Target, a MOSC domain containing protein from Haladaptatus (possibly one domain of the full protein): MKLGRIRVYPIKGLDGIEVDATDIVPGGTVASDREFALFDAAGNAVNGKQTDMFQRLSTDFDRASGELTIETPDGETRLFDLPEQRERAERWFSELFEMDLTLRRDTENGFVDRRKRGPSVISTASLRAIASWFDGMTVESARRRLRANVEIEGVPPFWEDRFIGDGSPAFEVGGVRFEGVEACNRCVIPQRDPDTGEALPEFRTRFIRKRRETLPDWVDESALDHHYAAMLIAQIPESDRHQTLRVGDAVEVVE

Starting binder, a 65-residue minibinder: MLAALKSMPDPEKFRRTNAVATRLVASGDRDDLDLLIEIYRYMKSSGYFDNDDTDRYERLIRRLR

In silico complex, binder last:
């Protein structure tokens, strides 16, 4: 059992980057994860639920320099050095989305709306299982659709569901304690193609059916709101938030 | 109003829910609160809401109840 992949999503709604290591920030999330977000005039965070534009953008982000590179569907390329060019980027996003947008930054917590802040966890085996439920879906497509922070190798499908519910154990990643909070309930985002934004027909219905049919015996079903759920939402105790997660870190269940 | 929302494309469901919530915050209208609660229950049980959506609308509903 080891930490196989780390993925962070520097700008909420946009595609992520794979990293070899990341620090745990004071709020309990990981560095560069949802560090930036676009907000409308009413103060609501904008993401791919209201529009497919986020999936249609191709992005890259250099954590060391803060350079954001964006390619639009028509092949236009833009570069922004964040946070220094935050205002220039928000004007460009406002024009692109035809909305009055501001680009905000939060390095202590990231822009996560839920009360319990921490990384999302999935196993590679879960991604393979989910990809197998849909014709032509690759594991990488499933990975990009689900947007986990932490991917664990060497465990059975849906191993992460073991850590949900009262009396559940914790686990450690490189000595960093992860405590399960809840299952990650999915929304409309996973049904959208990560490159085109086109929704896969009947995705939610098929996902729910397959999830129910393949539910592992170790899952406390009463801890799930419903079967349209994949990934664990975890939290990291404050005492462990000074540490760094590294690809290759050993994973151990804590009794 | 809920029946009309159920027939909308998914992105429009989210925009409509945001519009109801925005109107409720501005007006405090009890009919808007009741409508938002009905929409919230539907969106959550139907698998449209992730954990962020759930926390956001639960906090709003609790605050204005």
């Amino acid at each position: 059992m080891k930490l196989g992949r780390i993925r962070v999503y520097p700008i909420k709604g946009l595609d992520g980057i794979e990293v070899d290591a990341t620090d745990i920030v004071p709020g309990g999330t990981v560095a560069s994860d949802r560090e930036f977000a676009l907000f409308d005039a009413a103060g609501n965070a904008v993401n791919g639920k209201q529009t497919d534009m986020f999936q249609r953008l191709s992005t890259d982000f250099d954590r060391a320099s803060g350079e954001l590179t964006i390619e639009t569907p028509d092949g236009e390329t833009r570069l922004f050095d964040l946070p220094e060019q935050r205002e220039r980027a928000e004007r460009w996003f406002s024009e692109l989305f035809e909305m009055d947008l501001t680009l905000r930054r939060d390095t202590e917590n990231g822009f996560v709306d839920r009360r319990k802040r921490g990384p999302s966890v999935i196993s590679t085996a879960s991604l393979r299982a989910i990809a197998s439920w849909f014709d032509g879906m690759t594991v990488e497509s499933a990975r990009r659709r689900l947007r986990a922070n932490v991917e664990i190798e060497g465990v059975p499908p849906f191993w992460e569901d073991r850590f949900i519910g009262d009396g559940s154990p914790a686990f450690e990643v490189g000595g960093v304690r992860f405590e399960g909070v809840e299952a990650c309930n999915r929304c409309v985002i996973p049904q959208r193609d990560p490159d085109t934004g086109e929704a896969l027909p009947e995705f939610r219905t098929r996902f729910i059916r397959k999830r129910r049919e393949t539910l592992p015996d170790w899952v406390d079903e009463s801890a799930l709101d419903h079967h349209y759920a994949a990934m664990l939402i975890a939290q990291i105790p404050e005492s462990d938030r000074h540490q760094t997660l590294r690809v290759g870190d050993a994973v151990e269940v804590v009794e | 109003m809920l029946a009309a929302l159920k027939s909308m494309p998914d992105p429009e469901k989210f925009r409509r829910t945001n519009a109801v919530a925005t109107r409720l915050v501005a007006s405090g209208d009890r009919d808007d609160l009741d409508l938002l609660i009905e929409i919230y229950r539907y969106m959550k049980s139907s698998g449209y809401f992730d954990n962020d959506d759930t926390d956001r609308y639960e906090r709003l509903i609790r605050r204005l109840r």

The site on the target is mostly loops, which carry Asn44, Lys49, Gln50, Asp113 to Arg115, Cys187, Val188, His226 and Tyr228. Strand residues Glu182 to Asn185 and helical residues Gln191, Arg204 and Ile208 also contribute. The binder meets it with helices 2, 3 and 4 and the loop between the last two. All structures and effects reported here are computed, not measured. Each design is built on the best one so far, called the reference, and compared with it.

The first design changes Asp50 to Phe. This binder loop residue forms a salt bridge with target Lys49 and packs against Cys187. Set against the reference, the variant is predicted to be a far weaker binder. It has no reliable placement on the target, so new contacts cannot be read. A likely cause is that a bulky, uncharged ring cannot pair with the lysine.

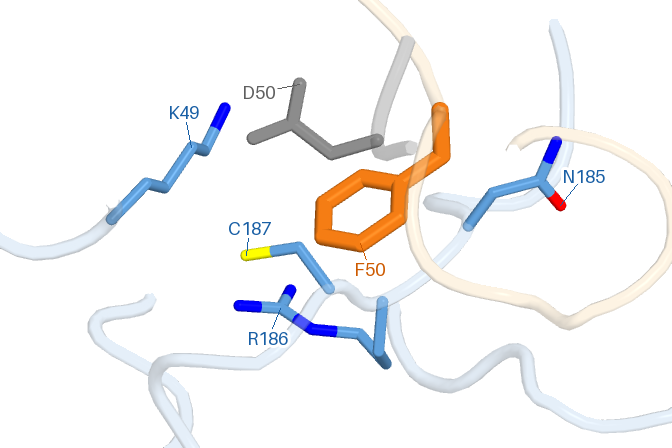
Asp50 to Phe, laid onto the reference pose by target Lys49 and Cys187, with the old side chain gray, the new one orange and target residues blue. In every panel, a dashed line is a polar contact in that particular model; the text goes by what most predictions agree on, which may be fewer bonds.

Next the binder takes Pro11 to Leu, Lys44 to Glu and Arg56 to Met. Pro11 in helix 2 rests on target Gln50, Lys44 in helix 3 grazes Asp225 and His226, and Arg56 in helix 4 hydrogen bonds to Asn44. Interaction with the target is predicted to be disfavoured, and the binding mode is uncertain. Methionine cannot replace the hydrogen bond, and glutamate may repel Asp225, but the three effects cannot be separated.

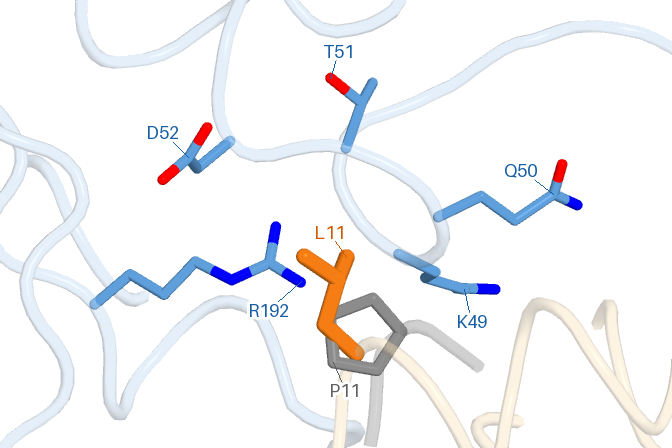
Pro11 to Leu, with target Lys49, Gln50 and Thr51.

Gly47 to His adds a side chain to the binder loop, where glycine only brushes target Arg186, Cys187, Arg204 and Tyr228. The modelled grip loosens greatly, and no dependable pose emerges. With these neighbouring residues, the loop may be unable to accommodate the ring.

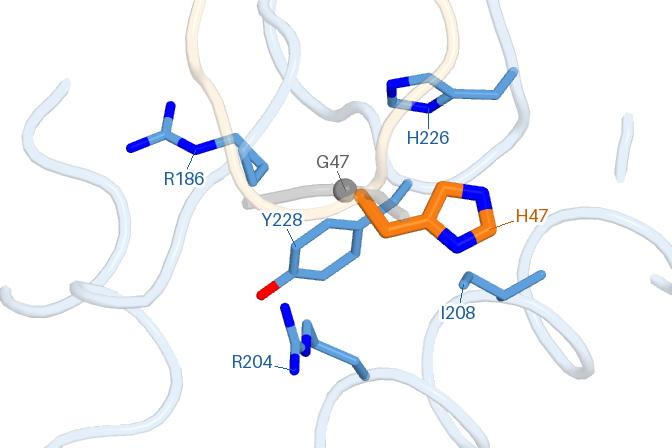
Gly47 to His, with target Arg204, Ile208, His226 and Tyr228.

Asn51 to Met and Asp52 to Thr alter the start of binder helix 4. Asn51 hydrogen bonds to target Glu182 and the backbone of Ala183 and Asn185, and packs on Cys184 and Ile233. Asp52 lies against Asp113 and holds Arg114 through a salt bridge and a backbone hydrogen bond. The computed outcome is strongly negative for binding, with the complex left poorly defined. Removing an amide and a charge together probably dismantles this polar network.

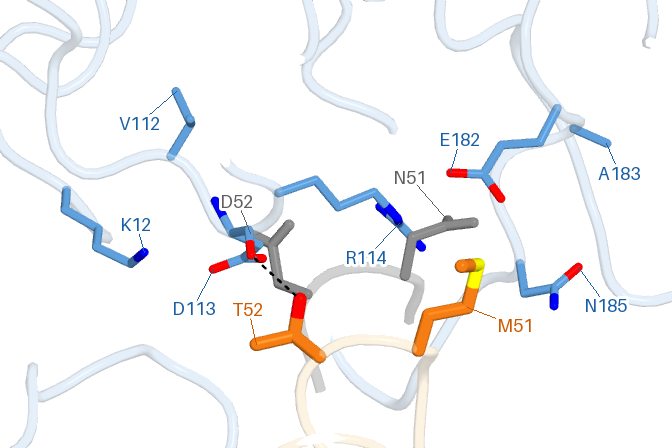
Asn51 to Met and Asp52 to Thr, with target Asp113, Arg114, Glu182 and Asn185.

Tyr48 to Leu replaces a binder loop residue that packs on target Val188 and Arg204 and hydrogen bonds to the arginine. The variant is predicted to bind about as well as the reference. Leucine only skims Cys187 and Val188, while binder Thr22 gains packing on target Ala42. The tyrosine's contacts seem dispensable here, or are offset by that gain. The reference keeps Tyr48.

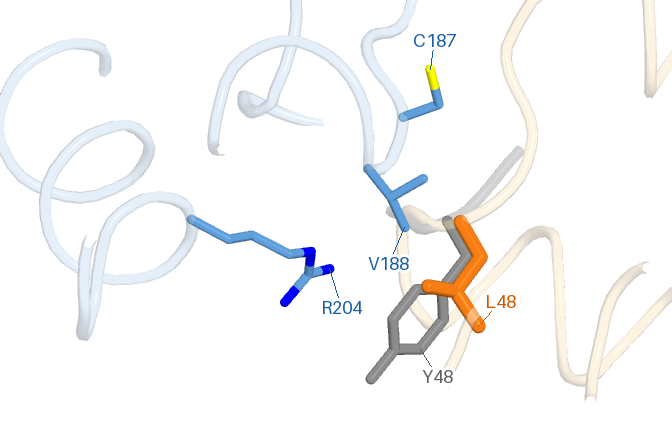
Tyr48 to Leu, with target Cys187, Val188 and Arg204.

Another design pairs Asp10 to Glu with Glu58 to Ser. Binder Asp10, in helix 2, packs on target Val188, hydrogen bonds to Gln191 and forms a salt bridge with Arg204. Glu58, in helix 4, has no consistent target contact. Interaction is expected to be disfavoured, and the binder cannot be placed with confidence. The longer acid may fit the partners of Asp10 poorly, though serine could also destabilise helix 4.

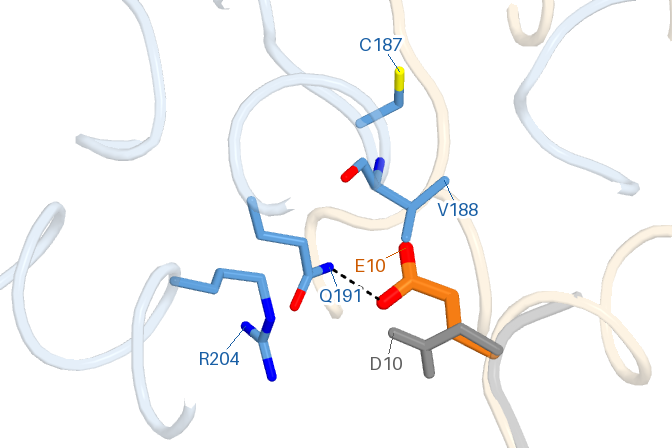
Asp10 to Glu, with target Val188, Gln191 and Arg204.

Phe14 to Tyr comes with Arg56 to Lys. Binder Phe14, in helix 2, sits against target Lys49, Gln50 and Val188, and Arg56 hydrogen bonds to Asn44. The predicted grip tightens. Tyrosine keeps the same three neighbours, while lysine makes only slight contact with Asn44. Binder Asn51 adds packing on target Asn185, but Asp50 loses its packing on Cys187 and Asp55 its hydrogen bond to the Arg115 backbone. These contacts do not explain the gain, and neither mutation can be credited alone. Both enter the reference.

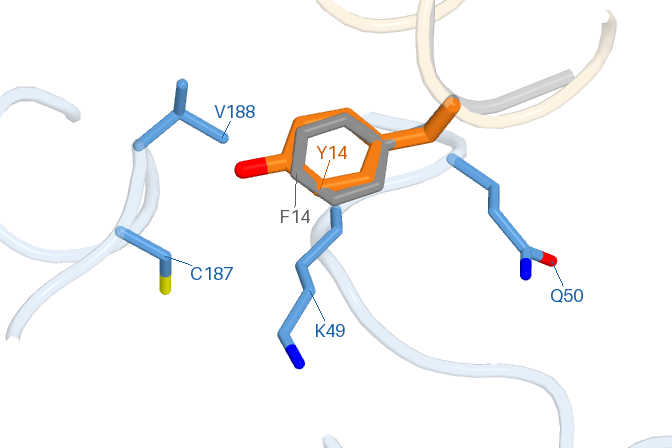
Phe14 to Tyr, with target Lys49, Gln50 and Val188.

Asn51 to Gly removes the binder side chain that hydrogen bonds to target Glu182, Ala183 and Asn185 and packs on Cys184, Asn185 and Ile233. The computed result is strongly negative for binding, and no credible pose is found. Neither glycine nor the earlier methionine offers an amide to the target strand, which suggests that these hydrogen bonds anchor helix 4.

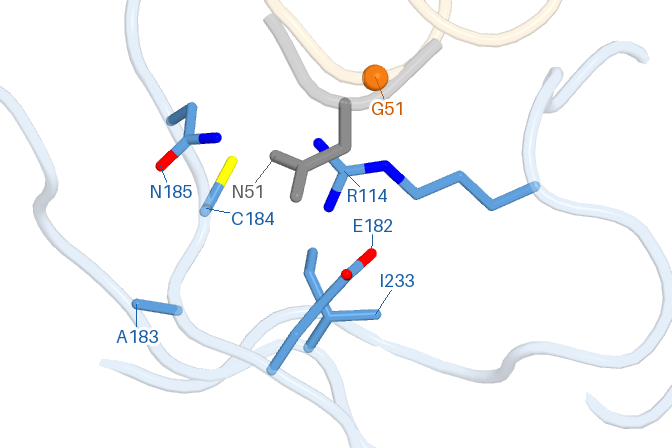
Asn51 to Gly, with target Glu182 to Asn185 and Ile233.

Asp52 to Glu lengthens a binder acid by one methylene. In the current reference, the aspartate packs on target Asp113 and Arg114, with its charge close to the like charge of Asp113. The variant is a stronger predicted binder. Glutamate forms a salt bridge with target Lys12, hydrogen bonds to the Asp113 backbone and packs along Val112 to Arg114. Binder Asp50 and Asp55 recover their lost contacts, and the Ser45 backbone bonds to target Arg204. The extra reach probably trades repulsion for a favourable charge pair. Glu52 is carried forward.

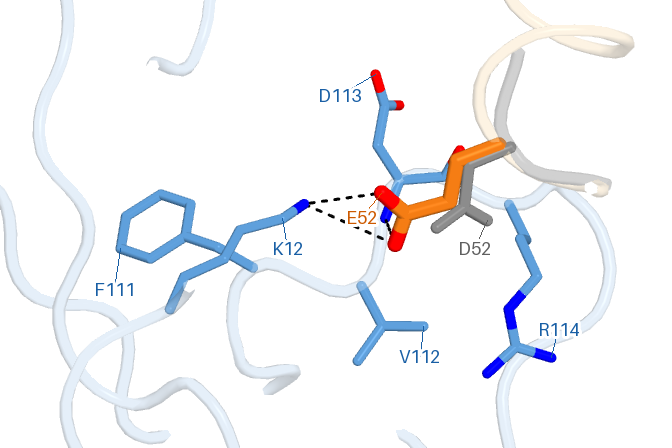
Asp52 to Glu, with target Lys12, Val112, Asp113 and Arg114.

Gly47 to His is now made on this reference, where the binder glycine lightly touches target Arg186 to Val188, Arg204 and Tyr228. Interaction is predicted to be strongly disfavoured. Histidine packs on Arg204, Ile208, His226 and Tyr228, and binder Asp10, Lys44 and Ser46 gain polar contacts with target Arg204, Asp225 and His226 respectively. However, Asp10 leaves Val188 and Gln191, and Pro11 leaves Gln50. Fitting the ring here appears to pull helix 2 from its seat.

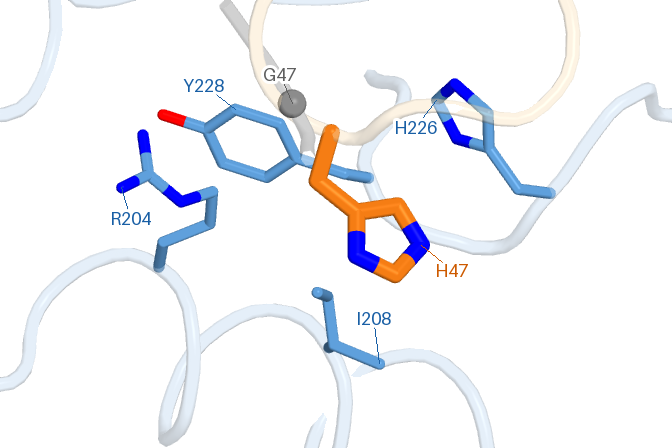
Gly47 to His, with target Arg204, Ile208, His226 and Tyr228.

The next design combines Ser46 to Asp, Tyr48 to Trp and Asp53 to Trp. Binder Ser46, in helix 3, bonds to target Arg204 through its backbone, and Tyr48 packs on Val188. Asp53, in helix 4, packs against Lys49 and forms a salt bridge with it. The modelled grip loosens sharply, leaving no trustworthy pose. Crowding by two indole rings and loss of the salt bridge are both plausible causes.

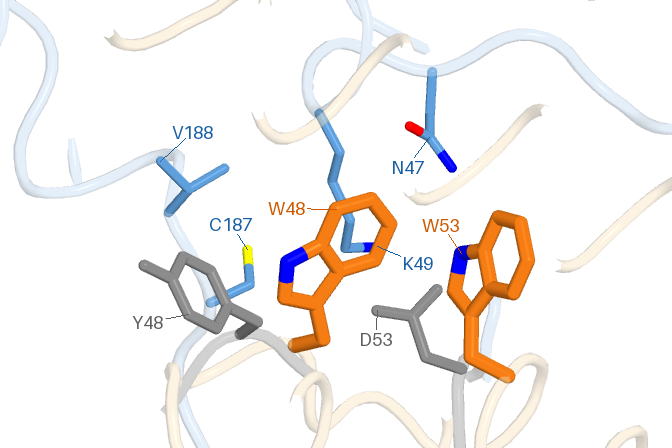
Tyr48 to Trp and Asp53 to Trp, with target Lys49, Cys187 and Val188.

Asp50 to Glu, Glu52 to Ile and Arg59 to Gln change three charged binder residues. They form salt bridges with target Lys49, Lys12 and Asp113 respectively. Asp50 also touches Cys187, and Glu52 packs along Val112 to Arg114 and bonds to the Asp113 backbone. Against the reference, the computed outcome is strongly negative for binding, and the placement is unresolved. Removing two charge pairs and lengthening the acid in a third probably costs too much, though each share is unknown.

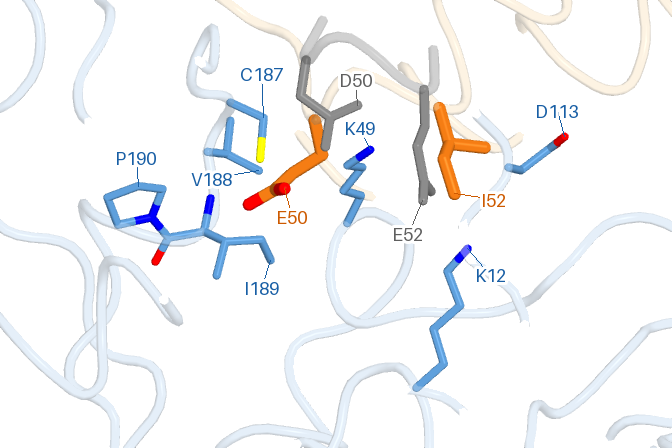
Asp50 to Glu and Glu52 to Ile, laid onto the reference pose by target Lys12, Lys49, Asp113 and Cys187.

Thr22 to Asp, Ser46 to Ala and Gly47 to His are made together. Binder Thr22, in helix 2, grazes target Ala42 and Asn44, the Ser46 backbone bonds to Arg204, and Gly47 makes only its light contacts. This variant is predicted to be a stronger binder. Asp22 hydrogen bonds to target Asn44, Ala46 just brushes Arg204, and His47 packs on Ile208, His226 and Tyr228. Binder Asn18 gains packing on Asn44, and Tyr48 packs on and bonds to Arg204, which the Ser45 backbone releases. This time Asp10 and Pro11 keep their contacts.

Histidine alone fares badly on the same reference, so one or both companion mutations make the difference. Ala46 may let the loop settle, or Asp22 may steady helix 2. All three are carried forward.

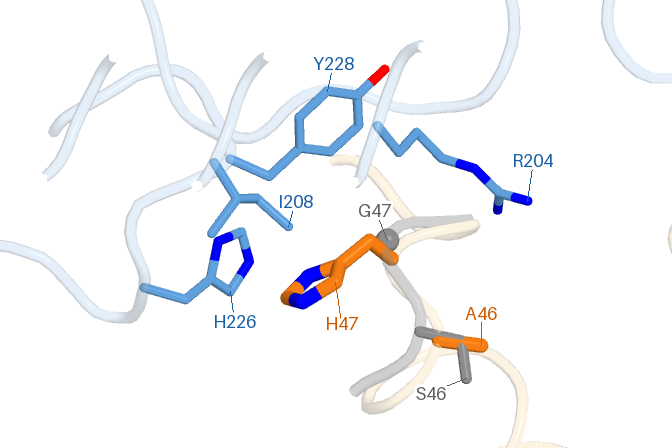
Gly47 to His and Ser46 to Ala, with target Arg204, Ile208, His226 and Tyr228.

Thr54 to Arg and Leu60 to Ala change two residues of binder helix 4 that have no persistent target contact. Interaction is expected to be strongly disfavoured. The pose shifts, and Arg54 forms salt bridges with target Glu182 and Asp225. Binder Asp10, Lys44 and His47 gain contacts with target Arg204, Asp225 and His227 respectively, but Asp10 again loses Val188 and Gln191, and Pro11 loses Gln50. The arginine may draw the binder out of position, or the smaller alanine may weaken its fold.

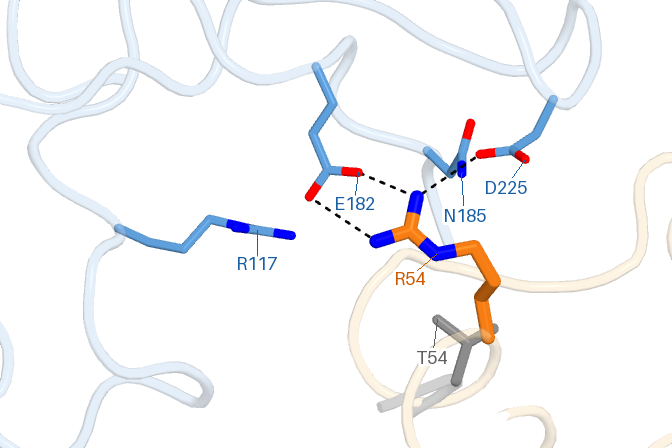
Thr54 to Arg, with target Glu182 and Asp225.

Ala46 to Asn, Asp55 to Tyr and Arg59 to Glu follow. Binder Ala46 brushes target Arg204, while in helix 4 Asp55 bonds to the Arg115 backbone and Arg59 pairs with Asp113. The predicted grip neither tightens nor loosens appreciably. Asn46 stays in slight contact with Arg204, and Tyr55 packs on Arg115 and hydrogen bonds to Glu182. Glu59 has no steady partner, and Glu52 loses its packing on target Arg114. The gains and losses may cancel, and the reference is unchanged.

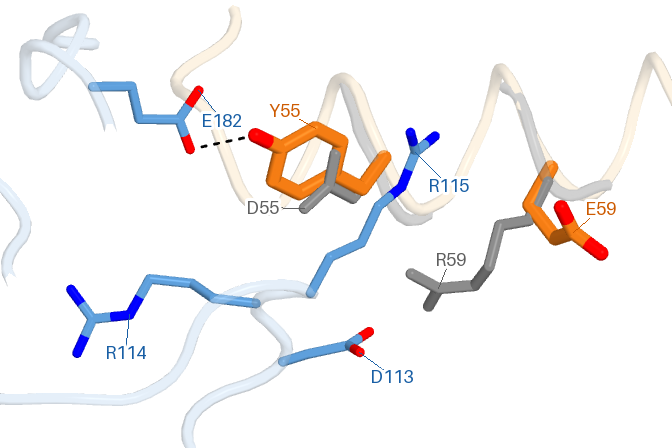
Asp55 to Tyr and Arg59 to Glu, with target Asp113, Arg115 and Glu182.

The best design overall is the reference carrying Phe14 to Tyr, Thr22 to Asp, Ser46 to Ala, Gly47 to His, Asp52 to Glu and Arg56 to Lys. It is predicted to bind far better than the start, with a confidently modelled interface.

Final binder: MLAALKSMPDPEKYRRTNAVADRLVASGDRDDLDLLIEIYRYMKSAHYFDNEDTDKYERLIRRLR

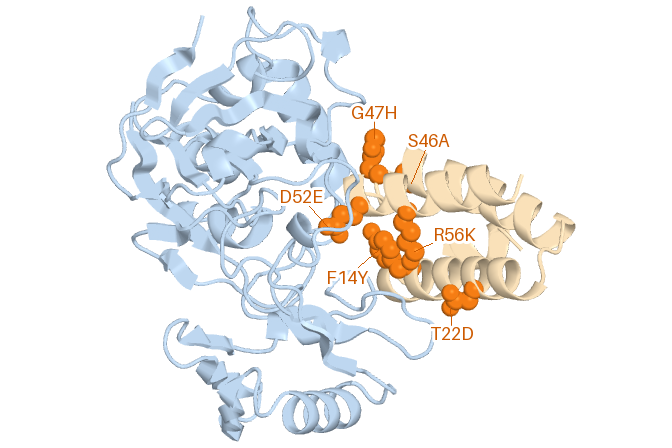
The final complex, with the target pale blue, the binder pale orange and the side chains that differ from the start as orange spheres.

For this target, the predictions favour a polar core at binder positions 50 to 53. Position 50 suits an aspartate facing target Lys49, position 51 an amide that bonds to the Glu182 to Asn185 strand, and position 52 a glutamate long enough to reach Lys12. Asp53 gives Lys49 a second acidic partner, though it is never varied alone.

They also favour keeping binder helix 2 seated, with Asp10 on target Val188 and Gln191, Pro11 on Gln50, and an aromatic ring at 14 against Lys49 and Val188. Histidine at 47 can pack against target Ile208, His226 and Tyr228, but is favoured only in the design that also introduces Asp22 and Ala46. Position 48 accepts tyrosine or leucine in the starting background, and 46, 55 and 59 tolerate one joint substitution.

The predictions argue against hydrophobic replacements in the polar core and against removing the Asn51 side chain. They also disfavour new contacts, even salt bridges, that come at the cost of those made by Asp10 and Pro11.